The binder covered a face of the target where a greasy patch of phenylalanine, leucine and isoleucine ran up against a rim of charged and polar residues, partly on strands and partly on loops. The target was a HypC/HybG/HupF family hydrogenase formation chaperone from the DPANN group of archaea; proteins of this family help to assemble the metal centre of hydrogenases. The binder was a nanobody, a single antibody domain that reaches its target mainly through three loops, CDR1, CDR2 and CDR3. No laboratory measurements were used: the structures and the binding effects alike are computed.

Target sequence: MCFAIPGKVVEINNEDVTVDYQIEKRKVKNFLQLKIGDYVIVQGGFVIKKIPEKEALEALELITEN

Starting binder sequence: QVQLQESGGGLVQAGGSLRVSCAASGRTFGIETMAWFRQAPGKEREFLAAMETDGSTFYGDSVRGRFTISRDYAKNSVDLQLDGLRPEDTAVYYCAAIVKEDPGRWGSSKTYWGQGTQVTVSS

The two are predicted to dock like this:
């Protein structure tokens, strides 16, 4: 049911990461190799994939309608 | 310390099935999530499926409907049933676990990876 919203990685401490969704930040788990600034898709409390910045920004414009 | 050992890989014809298993040993009490990934030569590691401690399951888009993750409590393993295999499924299949080293403390999680098991699908 949940709409898959891209989030931006803003904090990494080992496999615990903080993902920023503009209006909120979420602490999630990560199996992947991530860097601050990467855009990701999260499901079930963990990162399932990293997506290119261009794709993430296009998706976010559709969701936020800005 | 958590150790993960994959098994069940091999050579299979297109359209066939294979079951890969991931056995966890060592200090396994902190495992929160177990997952399967794969990596073909020249490609990034791809998420396939995950199971959380409450039994919830999640699947990557490319394999939804063909792969099934399950837990075998008798073997203390998390298995991935691979059905409808295609040549493009050829890869090394990796098991991973996220372990919370200090319950309740953010930043205490650590990922452990297995060595991988080769799955080769011939046409």
């Amino acid at each position: 049911m949940c709409f898959a919203i891209p989030g931006k990685v803003v904090e990494i401490n080992n496999e615990d990461v903080t993902v920023d969704y503009q209006i909120e930040k979420r602490k999630v788990k990560n199996f992947l190799q991530l860097k601050i600034g990467d855009y990701v898709i999260v499901q079930g409390g963990f990162v399932i994939k990293k997506i290119p910045e261009k794709e993430a920004l296009e998706a976010l414009e559709l969701i936020t309608e800005n | 310390q958590v150790q993960l050992q994959e098994s069940g890989g091999g050579l299979v014809q297109a359209g066939g099935s294979l079951r890969v298993s991931c056995a966890a040993s060592g200090r396994t009490f902190g495992i929160e999530t177990m997952a399967w990934f794969r990596q073909a030569p020249g490609k990034e590691r791809e998420f396939l499926a995950a199971m959380e401690t409450d039994g919830s399951t999640f699947y990557g888009d490319s394999v939804r409907g063909r792969f099934t993750i399950s837990r075998d409590y008798a073997k203390n393993s998390v298995d991935l049933q691979l059905d409808g295999l295609r040549p493009e499924d050829t890869a090394v299949y990796y098991c991973a676990a996220i372990v919370k080293e200090d319950p309740g403390r953010w930043g205490s999680s650590k990922t452990y990876w297995g060595q991988g098991t080769q799955v080769t699908v011939s046409s």

Residues are numbered sequentially along each chain, not by an antibody scheme. In the starting model, the binder's Phe37 and Phe47 (framework), Ala35 (CDR1) and Ala50 and Phe58 (CDR2) lay against the greasy patch, formed by the target's Phe31, Leu32, Phe46 and Ile48. The binder's CDR3 ran along the polar rim. There Trp106 covered the target's Glu11, Asn13, Asp16, Val17 and Lys27, and the residues after it bonded to the loop around Asn14, Glu15 and Asp16. Each mutant below was compared with the running best, which at first was this starting design.

## Mutant 1: F58N + W106L

This mutant joined a CDR2 substitution, F58N, to a CDR3 substitution, W106L. If F58N + W106L is made, binding to the target is likely to be poorer, according to the prediction, so the starting design remained the running best. Phe58 had rested on the target's Gln43, Gly44 and Phe46, while Trp106 had covered Glu11, Asn13, Asp16, Val17 and Lys27. The model could not place either new side chain reliably. Both positions gave up an aromatic ring, and the lost contact area may explain the result, though the pair cannot be divided.

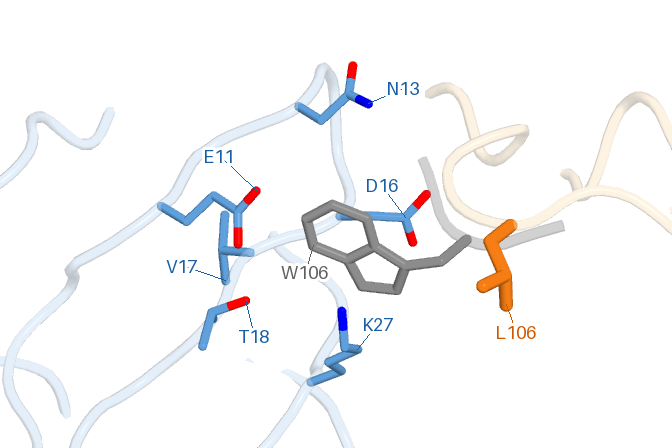
Close-up of W106L on the binder near the target's Glu11, Asn13, Asp16, Val17, Thr18 and Lys27, with the old side chain in gray, the new one in orange and target residues in blue; the variant is laid onto the earlier design's pose. Only one of the repeated predictions is pictured each time, with dashes for its possible hydrogen bonds; the description keeps to bonds found in a majority of the models.

## Mutant 2: I98A + S108R

Both substitutions, I98A and S108R, fell in CDR3. Bearing them, the binder was predicted to bind the target less strongly, and the running best stood. Ile98 had lain against the target's Lys29 and Phe31, and Ser108 had bonded to Asp16 through its backbone. Where the replacements would settle could not be modelled with confidence. Alanine is much smaller than isoleucine, so Phe31 probably lost some of its cover.

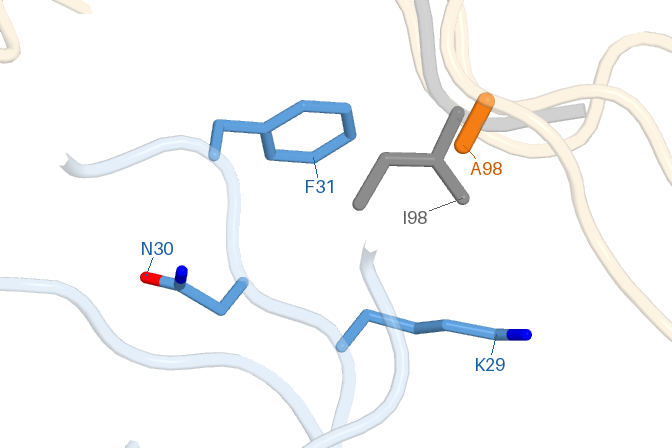
Close-up of I98A on the binder beside the target's Lys29, Asn30 and Phe31.

## Mutant 3: K110N + T111Y

Here two neighbours in CDR3 changed together, K110N and T111Y. When they were introduced, the complex with the target was predicted to be weaker, so neither was kept. Lys110 had only grazed the target's Glu15, whereas Thr111 had sat against both Glu15 and Phe31. No dependable arrangement emerged for the new pair. Tyrosine is far bulkier than threonine, and it may have been too large for this close-fitting spot.

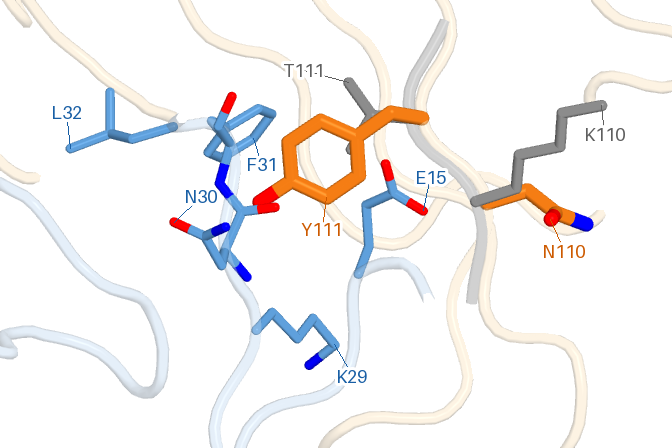
Close-up of K110N + T111Y on the binder near the target's Glu15, Lys29, Asn30, Phe31 and Leu32; the variant is laid onto the earlier design's pose.

## Mutant 4: I98T + S108Y

This mutant returned to positions 98 and 108 with different side chains, I98T and S108Y. Together they seemed to diminish predicted affinity, and the starting design stayed in place. Ile98 had covered the target's Lys29 and Phe31; Ser108 had held Asp16 through a backbone hydrogen bond. The new contacts could not be resolved. Threonine is smaller than isoleucine, which may have left Phe31 less well covered, but the contribution of Tyr108 is unknown.

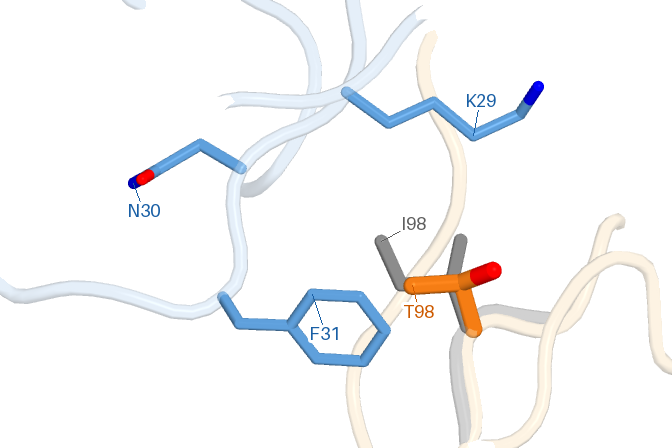
Close-up of I98T on the binder beside the target's Lys29, Asn30 and Phe31; the variant is laid onto the earlier design's pose.

## Mutant 5: G107R + T111L

The substitutions were G107R and T111L, both in CDR3. They may render the binder, relative to the running best, less potent at binding the target, by prediction; they were set aside. Gly107 had bonded to the target's Asn14 and Asp16 through its backbone, and Thr111 had touched Glu15 and Phe31. The model gave no firm position for Arg107 or Leu111. Glycine has no side chain, so a long one at 107 may have disturbed the backbone's approach to the target.

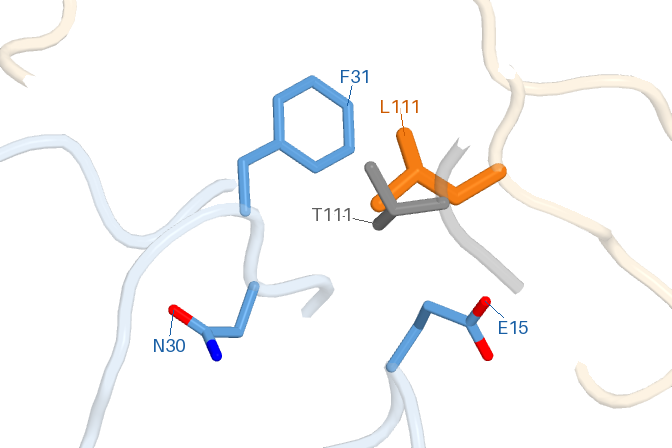
Close-up of T111L on the binder near the target's Glu15, Asn30 and Phe31.

## Mutant 6: K110R + T111S

Positions 110 and 111 changed together again, this time as K110R and T111S. K110R + T111S on the binder: predicted binding far up vs. the running best. The mutant became the new running best. Arg110 now lay against the target's Asn14, where Lys110 had merely brushed Glu15. Ser111 bonded to Glu15 through both its backbone and its side chain, and also packed against it. Elsewhere, the binder's Thr33 gained a hydrogen bond to Lys29 and contact with Phe46, and Ile98 reached Glu15. Serine's smaller size may have let this stretch sit closer to Glu15, although the two substitutions were not tested apart.

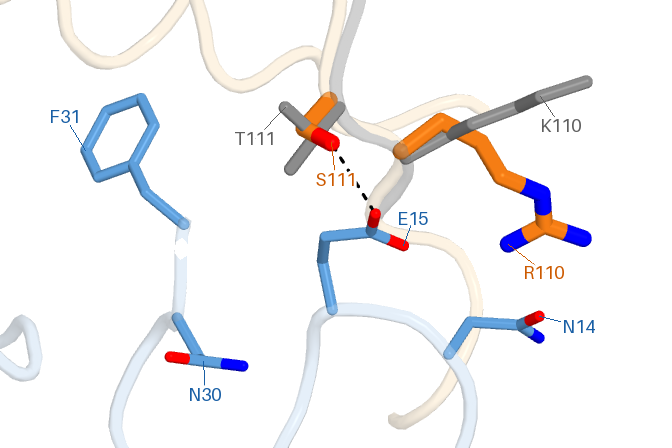
Close-up of K110R + T111S on the binder near the target's Asn14, Glu15, Asn30 and Phe31.

## Mutant 7: E52Y + I98H

This mutant combined E52Y in CDR2 with I98H in CDR3. If E52Y + I98H is made, binding to the target is likely to be much poorer, on the computed evidence, and the running best was unchanged. In that design Glu52 had formed a salt bridge with the target's Lys29, and Ile98 had packed against Glu15, Lys29 and Phe31. Tyrosine could not replace the charge pairing. Whether that was the decisive loss is unclear, since neither new side chain could be placed with confidence.

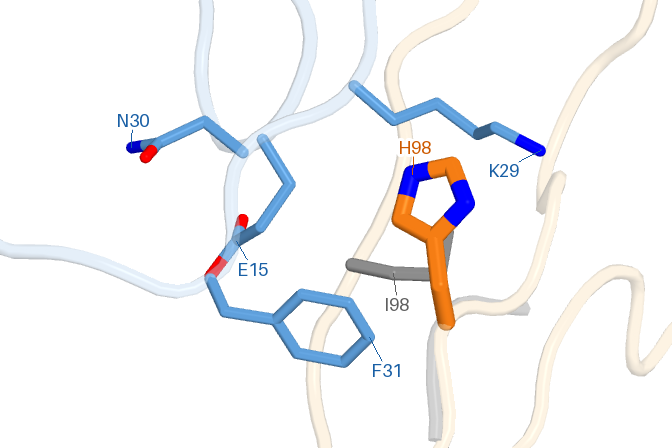
Close-up of I98H on the binder near the target's Glu15, Lys29, Asn30 and Phe31; the variant is laid onto the earlier design's pose.

## Mutant 8: G107P + S111N

Two CDR3 substitutions were made, G107P and S111N. Bearing them, the binder was predicted to bind the target far less strongly, so both were dropped. Gly107 had used its backbone to bond with the target's Asn14 and Asp16, and Ser111 had bonded to Glu15 through backbone and side chain. The new interface could not be modelled reliably. Proline stiffens the backbone, which may have upset a position that worked entirely through its backbone.

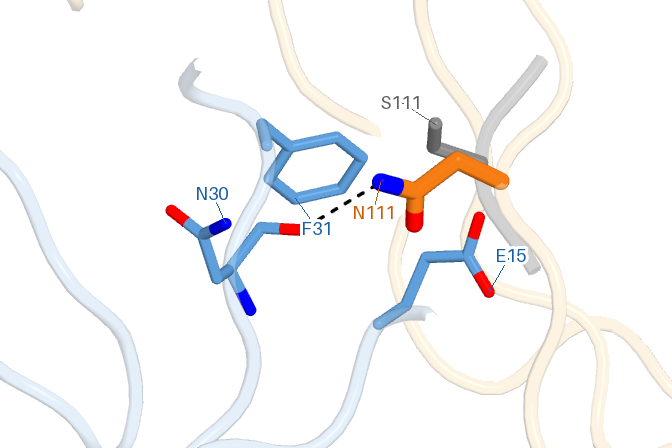
Close-up of S111N on the binder near the target's Glu15, Asn30 and Phe31.

## Mutant 9: S109I + S111D

The CDR3 substitutions S109I and S111D replaced two serines. When they were introduced, the complex with the target was predicted to be much weaker, and the running best held. Ser109 had bonded to the target's Glu15 through its backbone and to Asp16 through both backbone and side chain; Ser111 had bonded to Glu15. What replaced these contacts could not be determined. Asp111 would have brought a negative charge towards the negative Glu15, a likely source of repulsion.

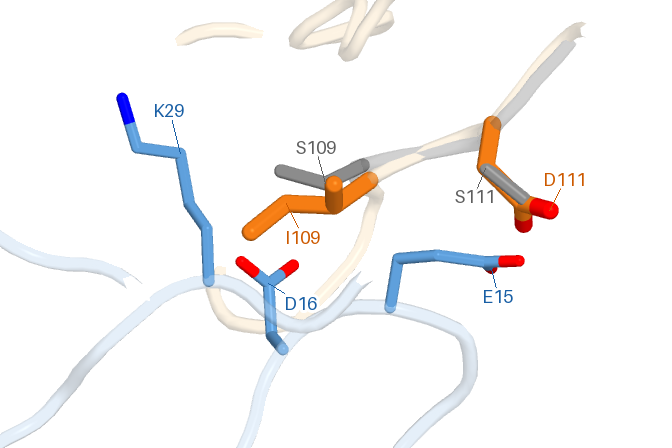
Close-up of S109I + S111D on the binder near the target's Glu15, Asp16 and Lys29; the variant is laid onto the earlier design's pose.

## Mutant 10: E52Y + F58Y

Both substitutions, E52Y and F58Y, lay in CDR2. They seemed to diminish predicted affinity, and the running best was retained. Tyr52 rested on the target's Gly44 but gave up Glu52's salt bridge with Lys29. Tyr58 kept Gln43 but lost Gly44 and Phe46. In CDR1, Glu32 lost its own salt bridge with Lys29, while Thr33 lost its hydrogen bond to Lys29 and its contact with Phe31. Leaving Lys29 without either acidic partner may have cost more than the tyrosines returned.

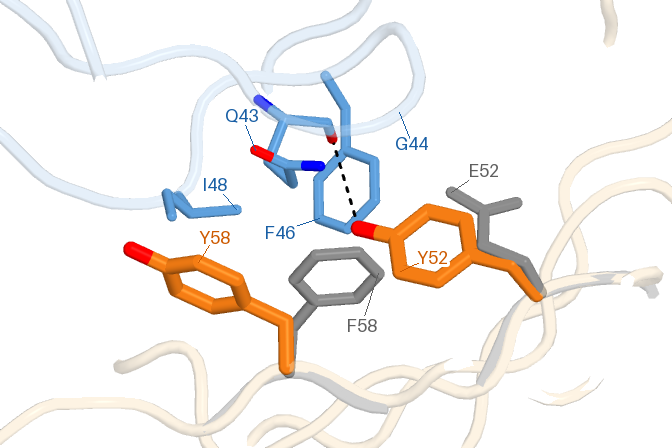
Close-up of E52Y + F58Y on the binder near the target's Gln43, Gly44, Phe46 and Ile48; the old binder is laid onto the new pose.

## Mutant 11: I98L + R105F

This mutant paired I98L with R105F in CDR3. The pair may render the binder, relative to the running best, far less potent at binding the target, by prediction, and was not kept. The whole binder shifted. Leu98 touched Lys29 and Phe46, where Ile98 had met Glu15, Lys29 and Phe31; Arg105 had only skimmed Asp16, and Phe105 found no lasting partner. Ala35 and Phe37 gained contact with Phe46, and Glu52 with Gly44, but Glu32 and Thr33 lost their bonds to Lys29, and Thr33 also left Phe31. Leucine is as greasy as isoleucine, so the altered placement seems a likelier cause than polarity at 98.

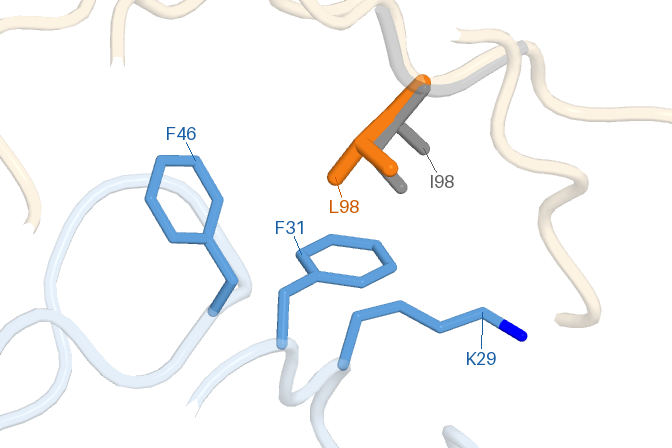
Close-up of I98L on the binder near the target's Lys29, Phe31 and Phe46; the old binder is laid onto the new pose.

## Mutant 12: A35S + Y59R

The substitutions were A35S in CDR1 and Y59R in CDR2. A35S + Y59R on the binder: predicted binding down vs. the running best, which therefore stood. Ser35 still lay against the target's Phe31, as Ala35 had, and residue 59 made only glancing contact with Gln43 before and after. The binder's Asp61 even gained a salt bridge with the target's Lys49. The contacts do not explain the loss.

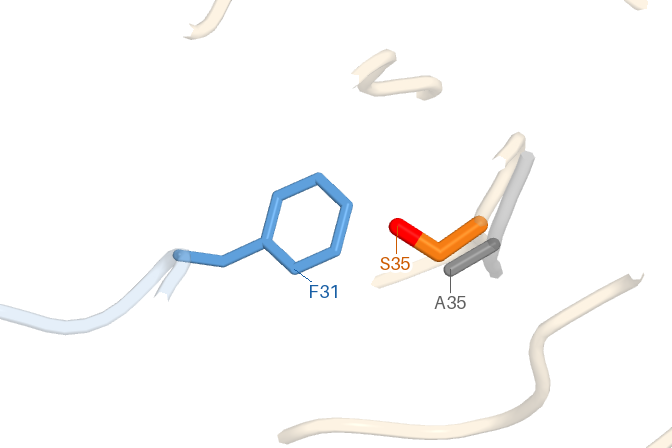
Close-up of A35S on the binder beside the target's Phe31.

## Mutant 13: T33L + E52Y

This mutant placed T33L in CDR1 alongside E52Y in CDR2. If T33L + E52Y is made, binding to the target is likely to be better, the prediction held, and the mutant became the running best. Leu33 kept Thr33's contacts with the target's Phe31 and Phe46 but lost the hydrogen bond to Lys29. Tyr52 gave up Glu52's salt bridge with Lys29; in return it packed against Gly44 and Phe46, and its side chain bonded to the backbone of Gly44. One drawback appeared, as the binder's Lys100 came near the like-charged Lys29. The added greasy and aromatic surface beside Phe46 may have outweighed the lost polar bonds.

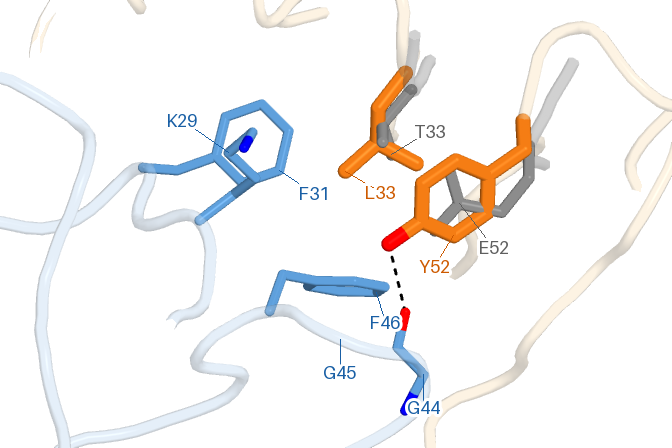
Close-up of T33L + E52Y on the binder near the target's Lys29, Phe31, Gly44, Gly45 and Phe46.

## Mutant 14: A50Y + R110N

A50Y in CDR2 was joined to R110N in CDR3. Bearing these substitutions, the binder was predicted to bind the target much less strongly, so the running best did not change. Ala50 had fitted against the target's Phe46, and Arg110 had lain on Asn14. The model could not settle either replacement. Tyrosine is much larger than alanine and may have crowded the surface around Phe46, but Asn110 could also have contributed.

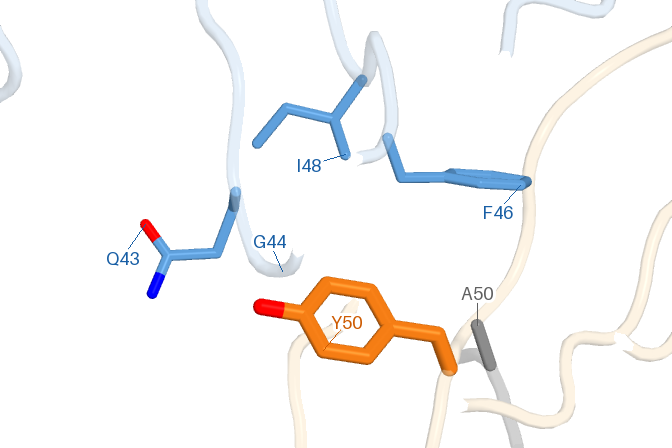
Close-up of A50Y on the binder near the target's Gln43, Gly44, Phe46 and Ile48.

## Mutant 15: F58Y + I98H

Two substitutions seen before in other company, F58Y and I98H, were now combined. When they were introduced, the complex with the target was predicted to be tighter, and this mutant became the running best. Tyr58 kept Phe58's contacts with the target's Gly44 and Phe46 and added Gln43. His98 bonded through its side chain to the backbone of Glu15 while packing against Lys29, Asn30 and Phe31. The binder's Glu32 and Tyr52 both moved onto Lys29, and Lys100 no longer crowded it. Histidine is both aromatic and polar, which may suit a spot between Phe31 and the rim.

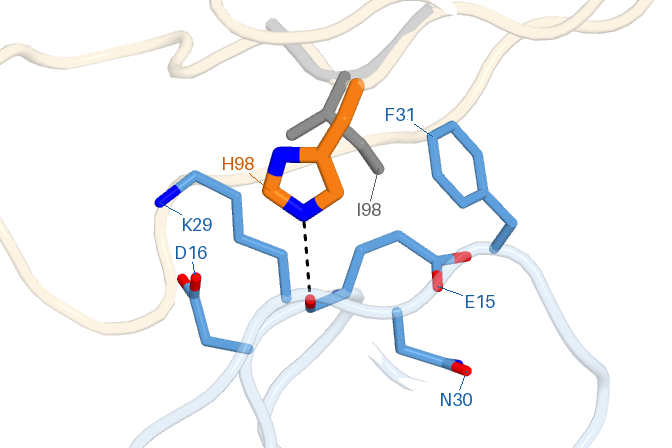
Close-up of I98H on the binder near the target's Glu15, Asp16, Lys29, Asn30 and Phe31.

## Mutant 16: A97V + G107I

The CDR3 substitutions were A97V and G107I. They seemed to diminish predicted affinity greatly, and were discarded. Residue 97 only brushed the target's Phe31 in either form. Gly107's backbone bonds to Asn14 and Asp16 disappeared, leaving Ile107 barely in reach of Asp16. Neighbouring Trp106 lost Glu11, Asn13 and Asp16, while Trp113 gained a side-chain bond to the backbone of Phe31. The bulk of isoleucine may have pushed this part of the loop away.

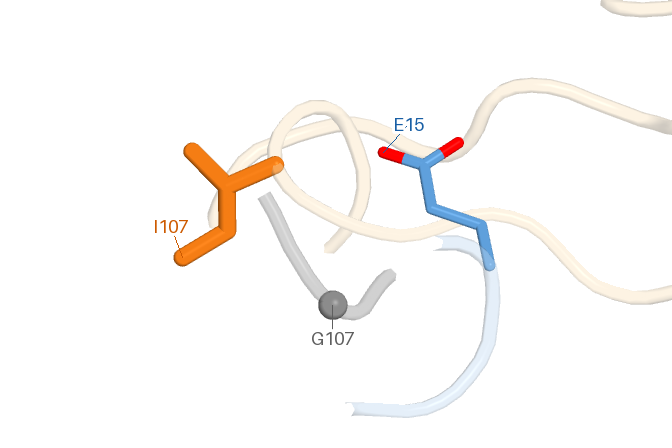
Close-up of G107I on the binder near the target's Glu15; the old binder is laid onto the new pose.

## Mutant 17: Y58F + G107F

Y58F restored the starting residue in CDR2, while G107F altered CDR3. The pair may render the binder, relative to the running best, far less potent at binding the target, by prediction, and Tyr58 and Gly107 were kept. Tyr58 had packed on the target's Gln43, Gly44 and Phe46, and Gly107 had bonded through its backbone to Asn14 and Asp16. No reliable contacts could be drawn for the mutant. A large ring in place of glycine's bare backbone may have been hard to fit, though Y58F was not tested alone.

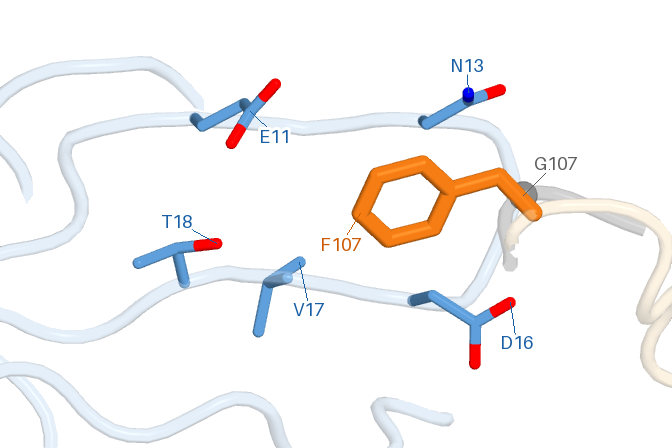
Close-up of G107F on the binder near the target's Glu11, Asn13, Asp16, Val17 and Thr18.

## Mutant 18: W106T + S108Y

W106T and S108Y changed two nearby CDR3 residues. W106T + S108Y on the binder: predicted binding down vs. the running best, which was kept. Thr106 barely reached the target's Asn13, where Trp106 had covered five residues, and Tyr108 only grazed Asn14 in place of Ser108's backbone bond to Asp16. Gly107 also lost its bond to Asp16, and Ser109 its backbone bond to, and packing on, Glu15. New bonds from His98 to Asp16 and from Trp113 to the backbone of Phe31 did not make up the difference. Threonine is probably too small to cover the tryptophan's patch.

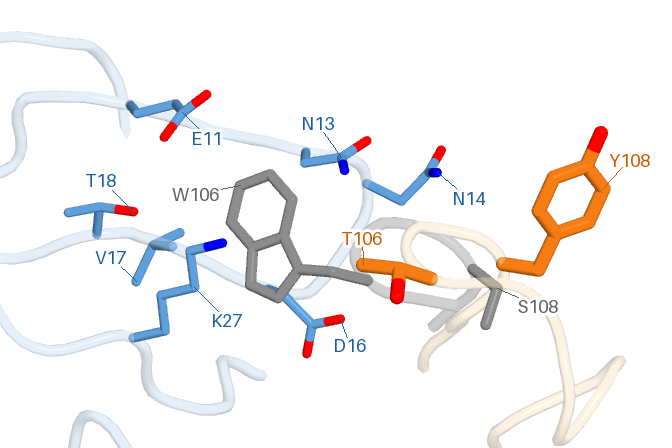
Close-up of W106T + S108Y on the binder near the target's Glu11, Asn13, Asn14, Asp16, Val17, Thr18 and Lys27.

## Mutant 19: Y52Q + W106G

This mutant carried Y52Q in CDR2 and W106G in CDR3. If Y52Q + W106G is made, binding to the target is likely to be much poorer, by prediction, and the running best stayed as it was. Gln52 kept the bond to the backbone of Gly44 but lost Tyr52's packing on the target's Lys29, Gly44 and Phe46. Gly106 made no lasting contact, and the backbone bonds of Gly107 and Ser108 went too. Leu33 gained Lys29, His98 a bond to Asp16, and Ser111 a bond to the backbone of Asn30. Two aromatic side chains had gone, and that loss of surface probably outweighed the new bonds.

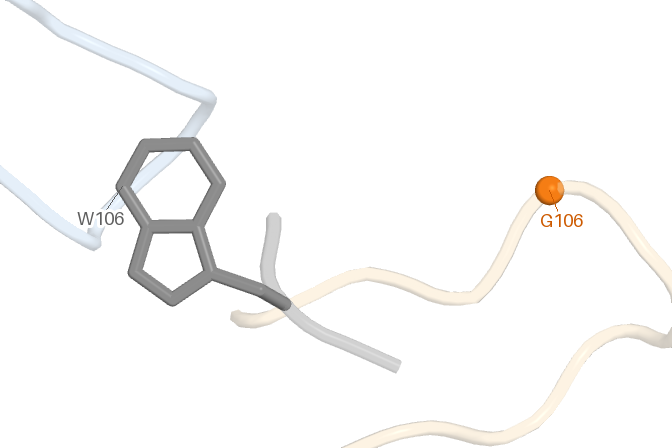
Close-up of W106G on the binder, with no target residue close enough to be drawn; the old binder is laid onto the new pose.

## The final design

The overall best was the F58Y + I98H mutant, which also carried K110R, T111S, T33L and E52Y. It was predicted to bind far more strongly than the starting design, with a confidently modelled interface.

Final binder sequence: QVQLQESGGGLVQAGGSLRVSCAASGRTFGIELMAWFRQAPGKEREFLAAMYTDGSTYYGDSVRGRFTISRDYAKNSVDLQLDGLRPEDTAVYYCAAHVKEDPGRWGSSRSYWGQGTQVTVSS

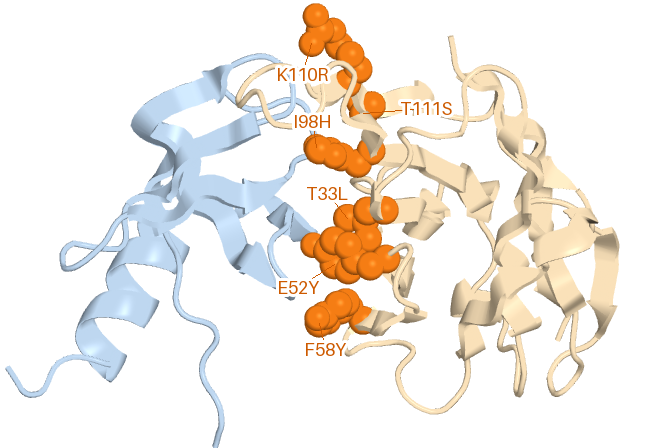
The whole final complex, with the target in pale blue, the binder in pale orange and the side chains that differ from the start shown as orange spheres.

## What this target wants from a binder

The predictions favor a broad aromatic and greasy surface over the target's Phe31 and Phe46, joined to a close-fitting CDR3 along Asn14, Glu15 and Asp16. At binder position 106, tryptophan looks hard to replace: leucine, threonine and glycine all accompanied losses, though always with a second substitution. Position 107 favors glycine, as arginine, proline, isoleucine and phenylalanine all fared worse in pairs. Position 108 likewise favors a small serine over arginine or tyrosine.

At 111, serine did best beside Glu15; larger side chains and the negatively charged aspartate are best avoided. Arginine at 110 came in with that serine, and asparagine there was twice part of a losing pair. Serine at 109 bonds to both Glu15 and Asp16, and its one replacement, isoleucine, came with a large loss.

Positions 52, 58 and 98 favor tyrosine, tyrosine and histidine, but only in the right company. E52Y lost alongside I98H or F58Y and gained alongside T33L; I98H and F58Y then gained together once Leu33 and Tyr52 were present. The predictions therefore favor judging these residues as a set. Small alanines at 35 and 50 also look worth keeping, though each was tested only once and never alone. The framework's Phe37, Phe47 and Trp113 touch the greasy patch throughout, but they were never varied, so their importance is inferred from contacts alone.